The target is a UPF0033 domain-containing protein, or one domain of it: MSKPLHADAEWDAGDLGCGELVLDLRKRLRAMPGGVLKVVARDIGASEDLPAWCRLTGNELLAHDPDTTSFWIRSRS

The starting design is a 76-residue minibinder: GEEEEEEDLREAIRKILEAIRLVRRKLERYLASGASAAAIARALLFFYILLIDIIEFARRRRRRRRRRRRRRRRAQ

The predicted pose of the binder on its target:
Amino acid sequence: MSKPLHADAEWDAGDLGCGELVLDLRKRLRAMPGGVLKVVARDIGASEDLPAWCRLTGNELLAHDPDTTSFWIRSRS
Amino acid sequence: GEEEEEEDLREAIRKILEAIRLVRRKLERYLASGASAAAIARALLFFYILLIDIIEFARRRRRRRRRRRRRRRRAQ
Repeated sequence: MSKPLHADAEWDAGDLGCGELVLDLRKRLRAMPGGVLKVVARDIGASEDLPAWCRLTGNELLAHDPDTTSFWIRSRS
Repeated sequence: GEEEEEEDLREAIRKILEAIRLVRRKLERYLASGASAAAIARALLFFYILLIDIIEFARRRRRRRRRRRRRRRRAQ
């Protein structure tokens, strides 16, 4: 059983991927400066795209659960 | 001054090159798998979003450094 991780908001991105995924992610993170967003992203590319996007843009990837395709991201703002 | 601004430019270029390699790898996989034009367009949008944020991040660092220098000069 996994421990619950803290999140200030949760977003089910469904099958969104690539540019559409990060465009919406960017909007949501900018609305919650310093906050932690839990993202559920089922697109197969998200496991590469979201860590890379966080690394390159300064947002912090706190955790990734591949079993639930969930990502916890802290907004750099 | 000039050395710090040059380092910011080099870091932004390095990040842009990394973004280019990431999107190139993504496009190569898409072409090998017969991906649609819509999938290719989504990968290009991903690249565009990365560029915007890389440039925005570099601008924030420049503003913070300029504010620190002004404060130090005023404290003298």

Two binder helices lie against a mostly helical site. There the target offers nonpolar side chains (Cys18, Val22, Leu23, Trp53, Leu56), an acidic patch (Glu48, Asp49) and arginines (Arg26, Arg30, Arg55, Arg76). All structures, and all verdicts on whether binding rises, falls or holds, are computed rather than measured. Replaced residues always belong to the binder, and each step modifies the current lead, initially the starting design.

## Step 1

What follows from methionine in place of Arg29, asparagine in place of Phe46 and proline in place of Asp53? Arg29 pairs with target Glu48, Asp53 with target Arg26, and Phe46 rests on target Cys18, Val22 and Asp49.

Predicted affinity is far lower, and no reliable complex emerges. Losing the aromatic ring and putting proline in a helix are both plausible causes.

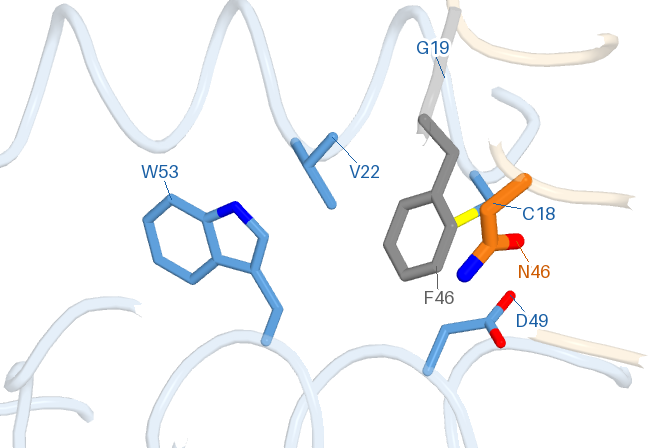
Asparagine (orange) in place of Phe46 (gray), with target residues including Cys18, Val22 and Trp53 in blue. Here and below, any dashes link polar atoms that lie close in one sampled model; some don't hold up in repeat predictions, and the text doesn't count them.

## Step 2

Leu50 lies against target Trp53 and Leu56, and Asp53 against target Arg26 and Thr57. How do phenylalanine in place of Leu50 and glutamate in place of Asp53 fare?

The pair is predicted to be very damaging, leaving the binder's placement uncertain. Both side chains grow, so crowding may be responsible.

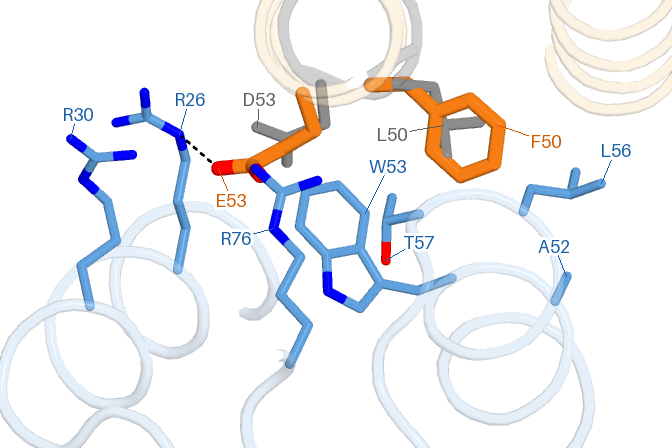
Phenylalanine in place of Leu50 and glutamate in place of Asp53, near target Arg26, Trp53 and Leu56.

## Step 3

What about serine in place of Glu18, glutamate in place of Leu45 and valine in place of Glu56? Glu18 forms a salt bridge with target Arg55, Leu45 covers target Gly19 and Glu20, and Glu56 pairs with target Arg26 and Arg30.

These are predicted to be tolerated, though they are not kept. The new residues make little contact, but binder Asp53 gains a hydrogen bond to target Trp53 and binder Ile49 reaches target Gly19, perhaps compensating.

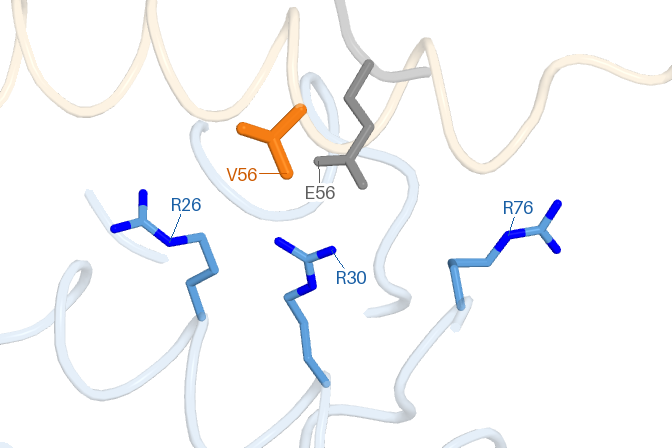
Valine in place of Glu56, near target Arg26, Arg30 and Arg76.

## Step 4

How does the design respond to leucine in place of Glu18, methionine in place of Glu56 and glutamine in place of Arg60? The glutamates pair with target arginines, while Arg60 grazes target Ser77.

It is a much poorer predicted binder, with no dependable docking. Lost salt bridges alone cannot explain this, since step 3 also removes them.

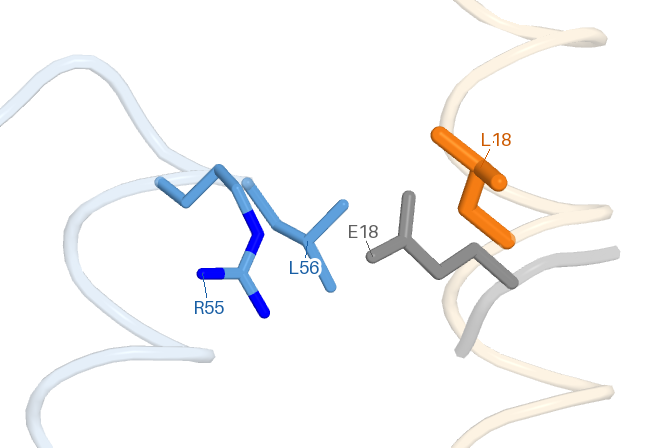
Leucine in place of Glu18, beside target Arg55 and Leu56.

## Step 5

Leu22 touches target Glu48, Ala41 has no stable partner, and Phe57 leans on target Arg76. What comes of tyrosine in place of Leu22, glycine in place of Ala41 and leucine in place of Phe57?

Predicted affinity is far higher, and this becomes the current lead. Tyr22 hydrogen-bonds to target Asp49 and the backbone of Glu48 and Asp49, and rests on target Ala52. Gly41 stays unengaged and Leu57 still meets target Arg76, so tyrosine is the likeliest contributor, though it is not tested alone.

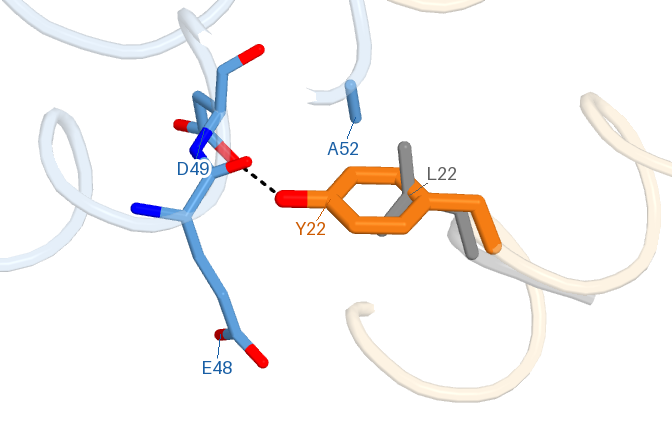
Tyrosine in place of Leu22, with target Glu48, Asp49 and Ala52.

## Step 6

What happens with threonine in place of Lys15 and aspartate in place of Glu18? Both originals touch target Leu56, and Glu18 pairs with target Arg55.

The variant is expected to be a weaker binder. Thr15 keeps its contact, but Asp18 loses the salt bridge, probably through shorter reach. That may matter here, although step 3 absorbs a similar loss.

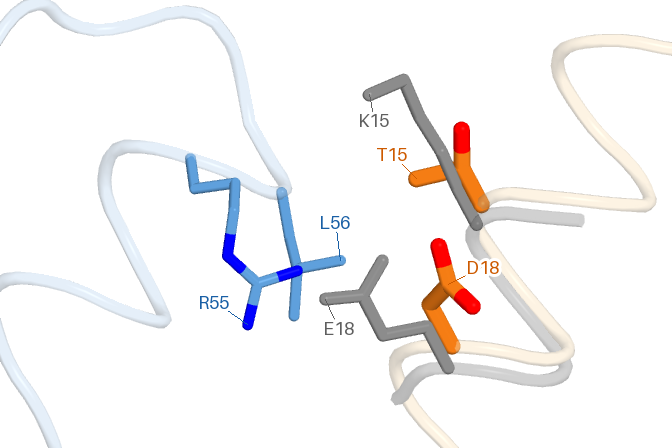
Threonine in place of Lys15 and aspartate in place of Glu18, by target Arg55 and Leu56.

## Step 7

Phe46 now sits among target Cys18, Val22, Asp49 and Trp53, and Leu57 meets target Arg76. What do asparagine in place of Phe46 and threonine in place of Leu57 do?

They are predicted to be severely damaging, and no trustworthy arrangement is found. Small polar side chains presumably cover these surfaces poorly.

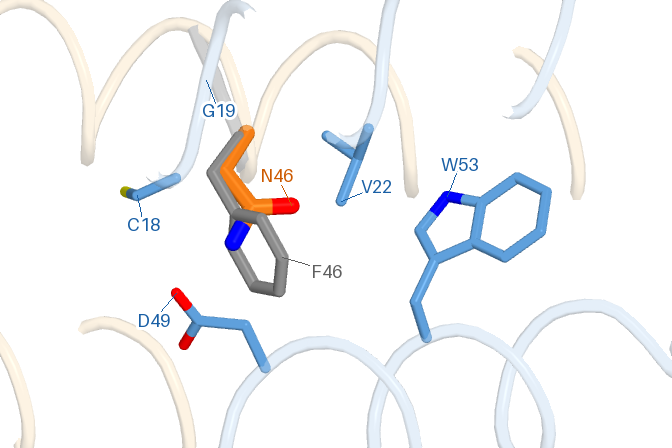
Asparagine in place of Phe46, among target Cys18, Val22, Asp49 and Trp53.

## Step 8

What results from glycine in place of Ile49, aspartate in place of Glu56 and glutamine in place of Arg60? Ile49 contacts target Val22, Glu56 pairs with target Arg26, Arg30 and Arg76, and Arg60 sits near that same, like-charged Arg76.

This is a poorer predicted binder. Gly49 loses target Val22, Asp56 retains target Arg26 and Arg30, and Gln60 hydrogen-bonds to target Arg76 and Ser77. The missing isoleucine packing seems the likeliest cost.

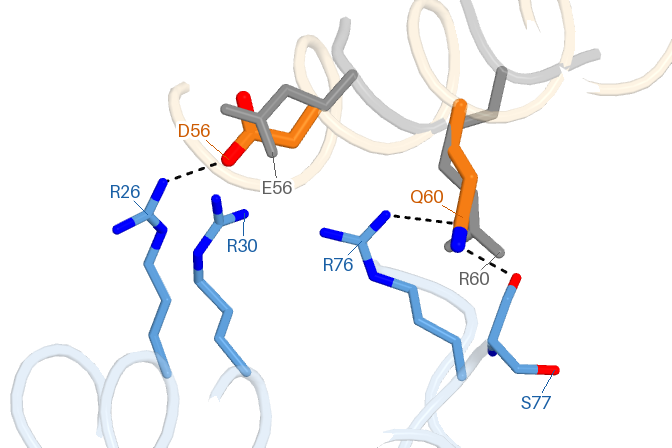
Aspartate in place of Glu56 and glutamine in place of Arg60, near target Arg26, Arg30, Arg76 and Ser77.

## Step 9

Arg29 pairs with target Glu48, and Leu57 touches target Arg76. How do tyrosine in place of Arg29 and phenylalanine in place of Leu57 compare?

Predicted affinity is much lower. Tyr29 finds no lasting partner, while Phe57 still contacts target Arg76. The lost salt bridge may be responsible, or leucine may simply fit position 57 better.

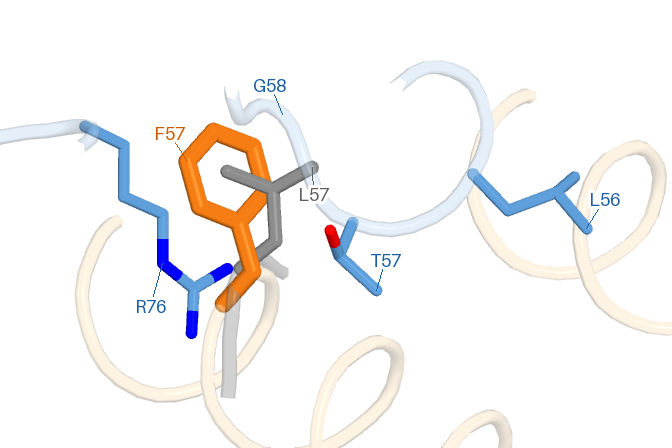
Phenylalanine in place of Leu57, beside target Thr57, Gly58 and Arg76.

## Step 10

What about asparagine in place of Tyr22, methionine in place of Lys26 and threonine in place of Ile52? Tyr22 hydrogen-bonds to the acidic patch, Lys26 pairs with target Asp49, and Ile52 brushes target Arg26.

A far weaker binder is expected, and its position cannot be modelled confidently. Asparagine lacks tyrosine's reach and methionine lacks lysine's charge, which probably releases the acidic patch.

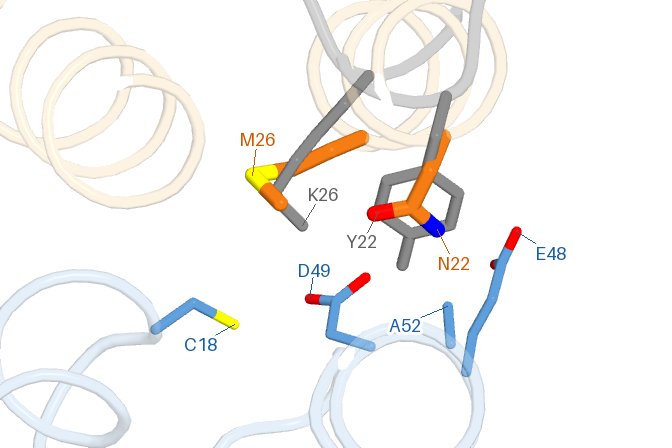
Asparagine in place of Tyr22 and methionine in place of Lys26, near target Cys18, Glu48 and Asp49.

## Step 11

Asp53 forms salt bridges with target Arg26 and Arg76, and Arg60 lies close to the latter. What is the effect of glycine in place of Asp53 and glutamine in place of Arg60?

The pair is predicted to be highly advantageous and joins the current lead. Gly53 makes little contact, Gln60 hydrogen-bonds to target Arg76, and binder Ile49 and Ile52 settle against target Arg26. Relieved charge repulsion and room for closer packing may together outweigh the lost salt bridges.

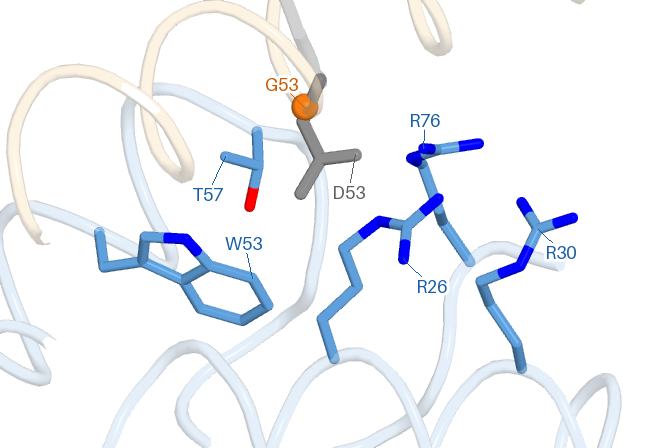
Glycine in place of Asp53, near target Arg26, Thr57 and Arg76.

## Step 12

How do phenylalanine in place of Lys15, tyrosine in place of Phe46 and isoleucine in place of Leu57 perform? Lys15 touches target Leu56, Phe46 nestles by target Cys18 and Trp53, and Leu57 meets target Thr57, Gly58 and Arg76.

The result is a much poorer predicted binder without a credible bound structure. Position 46 may lack room for a hydroxyl, though either other replacement could contribute.

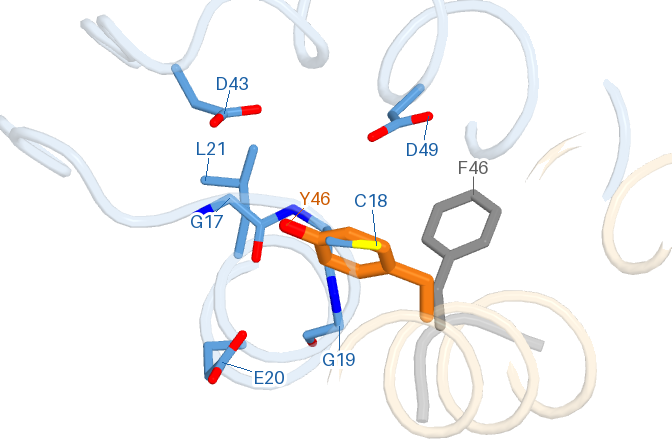
Tyrosine in place of Phe46, overlaid on the earlier design's pose, near target Cys18, Gly19 and Asp49.

## Step 13

Neither Glu6 nor Arg63 consistently touches the target. What changes with leucine in place of Glu6 and alanine in place of Arg63?

Predicted affinity is about the same, and the current lead stands. Both new residues also stay off the interface, which probably explains it.

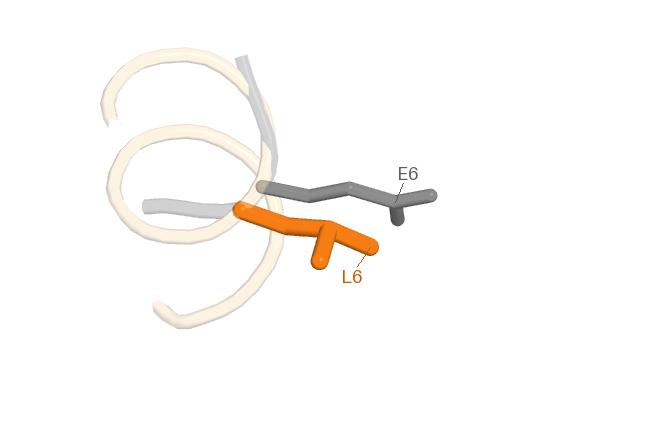
Leucine in place of Glu6, with no target residue near enough to draw.

## Step 14

What do histidine in place of Leu45 and tryptophan in place of Glu56 bring? Leu45 covers target Gly19 and Glu20, and Glu56 engages target Arg26, Arg30 and Arg76.

They are predicted to be very damaging. His45 keeps leucine's contacts, but Trp56 merely rests on target Arg26, and binder Arg42 loses its backbone hydrogen bond to target Gly19. Since valine at 56 is tolerated in step 3, bulk may matter alongside charge.

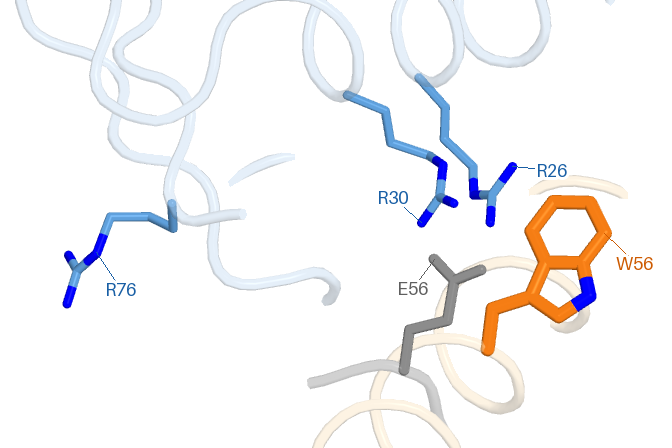
Tryptophan in place of Glu56, by target Arg26, Arg30 and Arg76.

## Step 15

Lys15 touches target Leu56, Leu45 target Gly19 and Glu20, and Leu50 target Trp53 and Leu56. What follows from methionine in place of Lys15, tryptophan in place of Leu45 and methionine in place of Leu50?

This design is expected to be a much weaker binder. The methionines preserve the old contacts, but Trp45 only skims target Gly19, and binder Lys26 leaves target Cys18. The large ring may fit poorly.

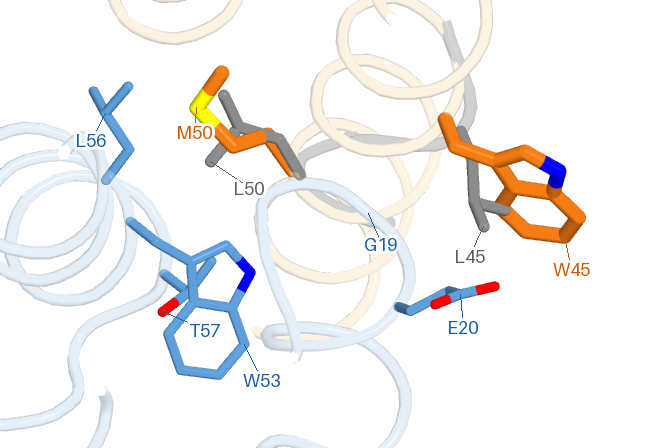
Tryptophan in place of Leu45 and methionine in place of Leu50, near target Gly19, Glu20, Trp53 and Leu56.

## Step 16

What happens with glutamine in place of both Glu18 and Glu56, plus methionine in place of Phe46? The glutamates pair with target arginines, and Phe46's partners include target Trp53.

Predicted affinity is far lower. Gln18 loses its salt bridge, Gln56 keeps only hydrogen bonds to target Arg26 and Arg30, and Met46 misses target Trp53. Reduced charge attraction and lost aromatic packing plausibly add up.

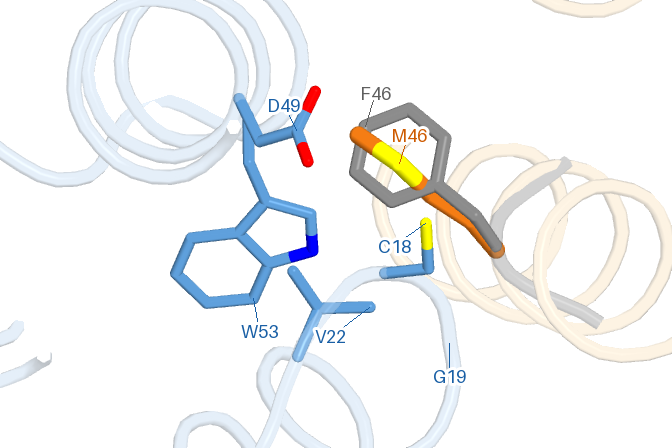
Methionine in place of Phe46, among target Cys18, Val22, Asp49 and Trp53.

## Step 17

How do valine in place of Asp8, aspartate in place of Arg42 and aspartate in place of Glu56 fare? Asp8 has no regular partner, Arg42 touches target Cys18 and bonds backbone to backbone with target Gly19, and Glu56 pairs with target Arg26, Arg30 and Arg76.

This is a better predicted binder and becomes the current lead. Asp42 adds hydrogen bonds to the backbone of target Cys18, Gly19 and Glu20. Val8 remains unengaged, and Asp56 retains target Arg26 and Arg30. Aspartate suits the exposed amide groups at the start of a helix, so Asp42 is the probable, though unisolated, source of the gain.

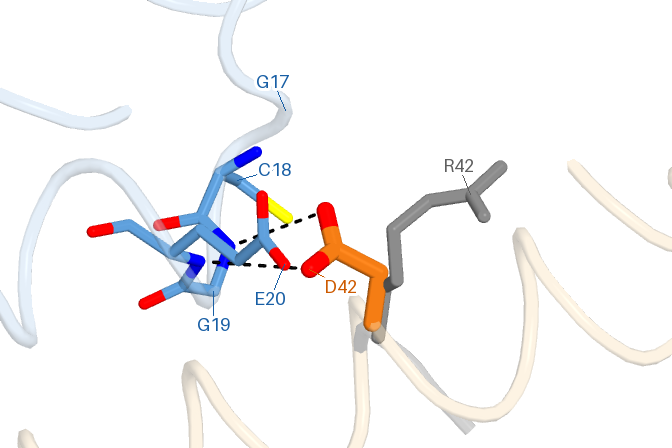
Aspartate in place of Arg42, beside target Gly17, Cys18, Gly19 and Glu20.

## The resulting design

The best design combines steps 5, 11 and 17 and is a far better predicted binder than the start: GEEEEEEVLREAIRKILEAIRYVRRKLERYLASGASAAAIGDALLFFYILLIGIIDLARQRRRRRRRRRRRRRRAQ

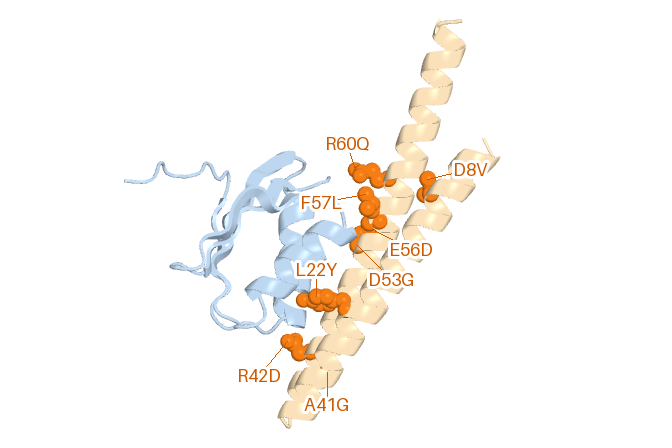
The final complex, with the target pale blue, the binder pale orange and side chains that differ from the start as orange spheres.

On the binder's first helix, the predictions favor a hydrogen-bonding tyrosine at 22 and positive Lys26 and Arg29 facing target Glu48 and Asp49, with Glu18 reaching target Arg55.

On the second helix, they favor aspartate at 42 against the target backbone, and a nonpolar core of Leu45, Phe46, Ile49 and Leu50. Every variant replacing Phe46 fares far worse, though always alongside other replacements. Near the target's arginines, the preferred combination is tiny Gly53, an acid at 56, Leu57 and neutral, polar Gln60.

The predictions argue against bulky rings at binder positions 45, 50 and 56, proline or glutamate at 53, stripping side chains from the nonpolar core, and positive charge beside target Arg76. Because the replacements come in groups, each of these preferences remains an inference.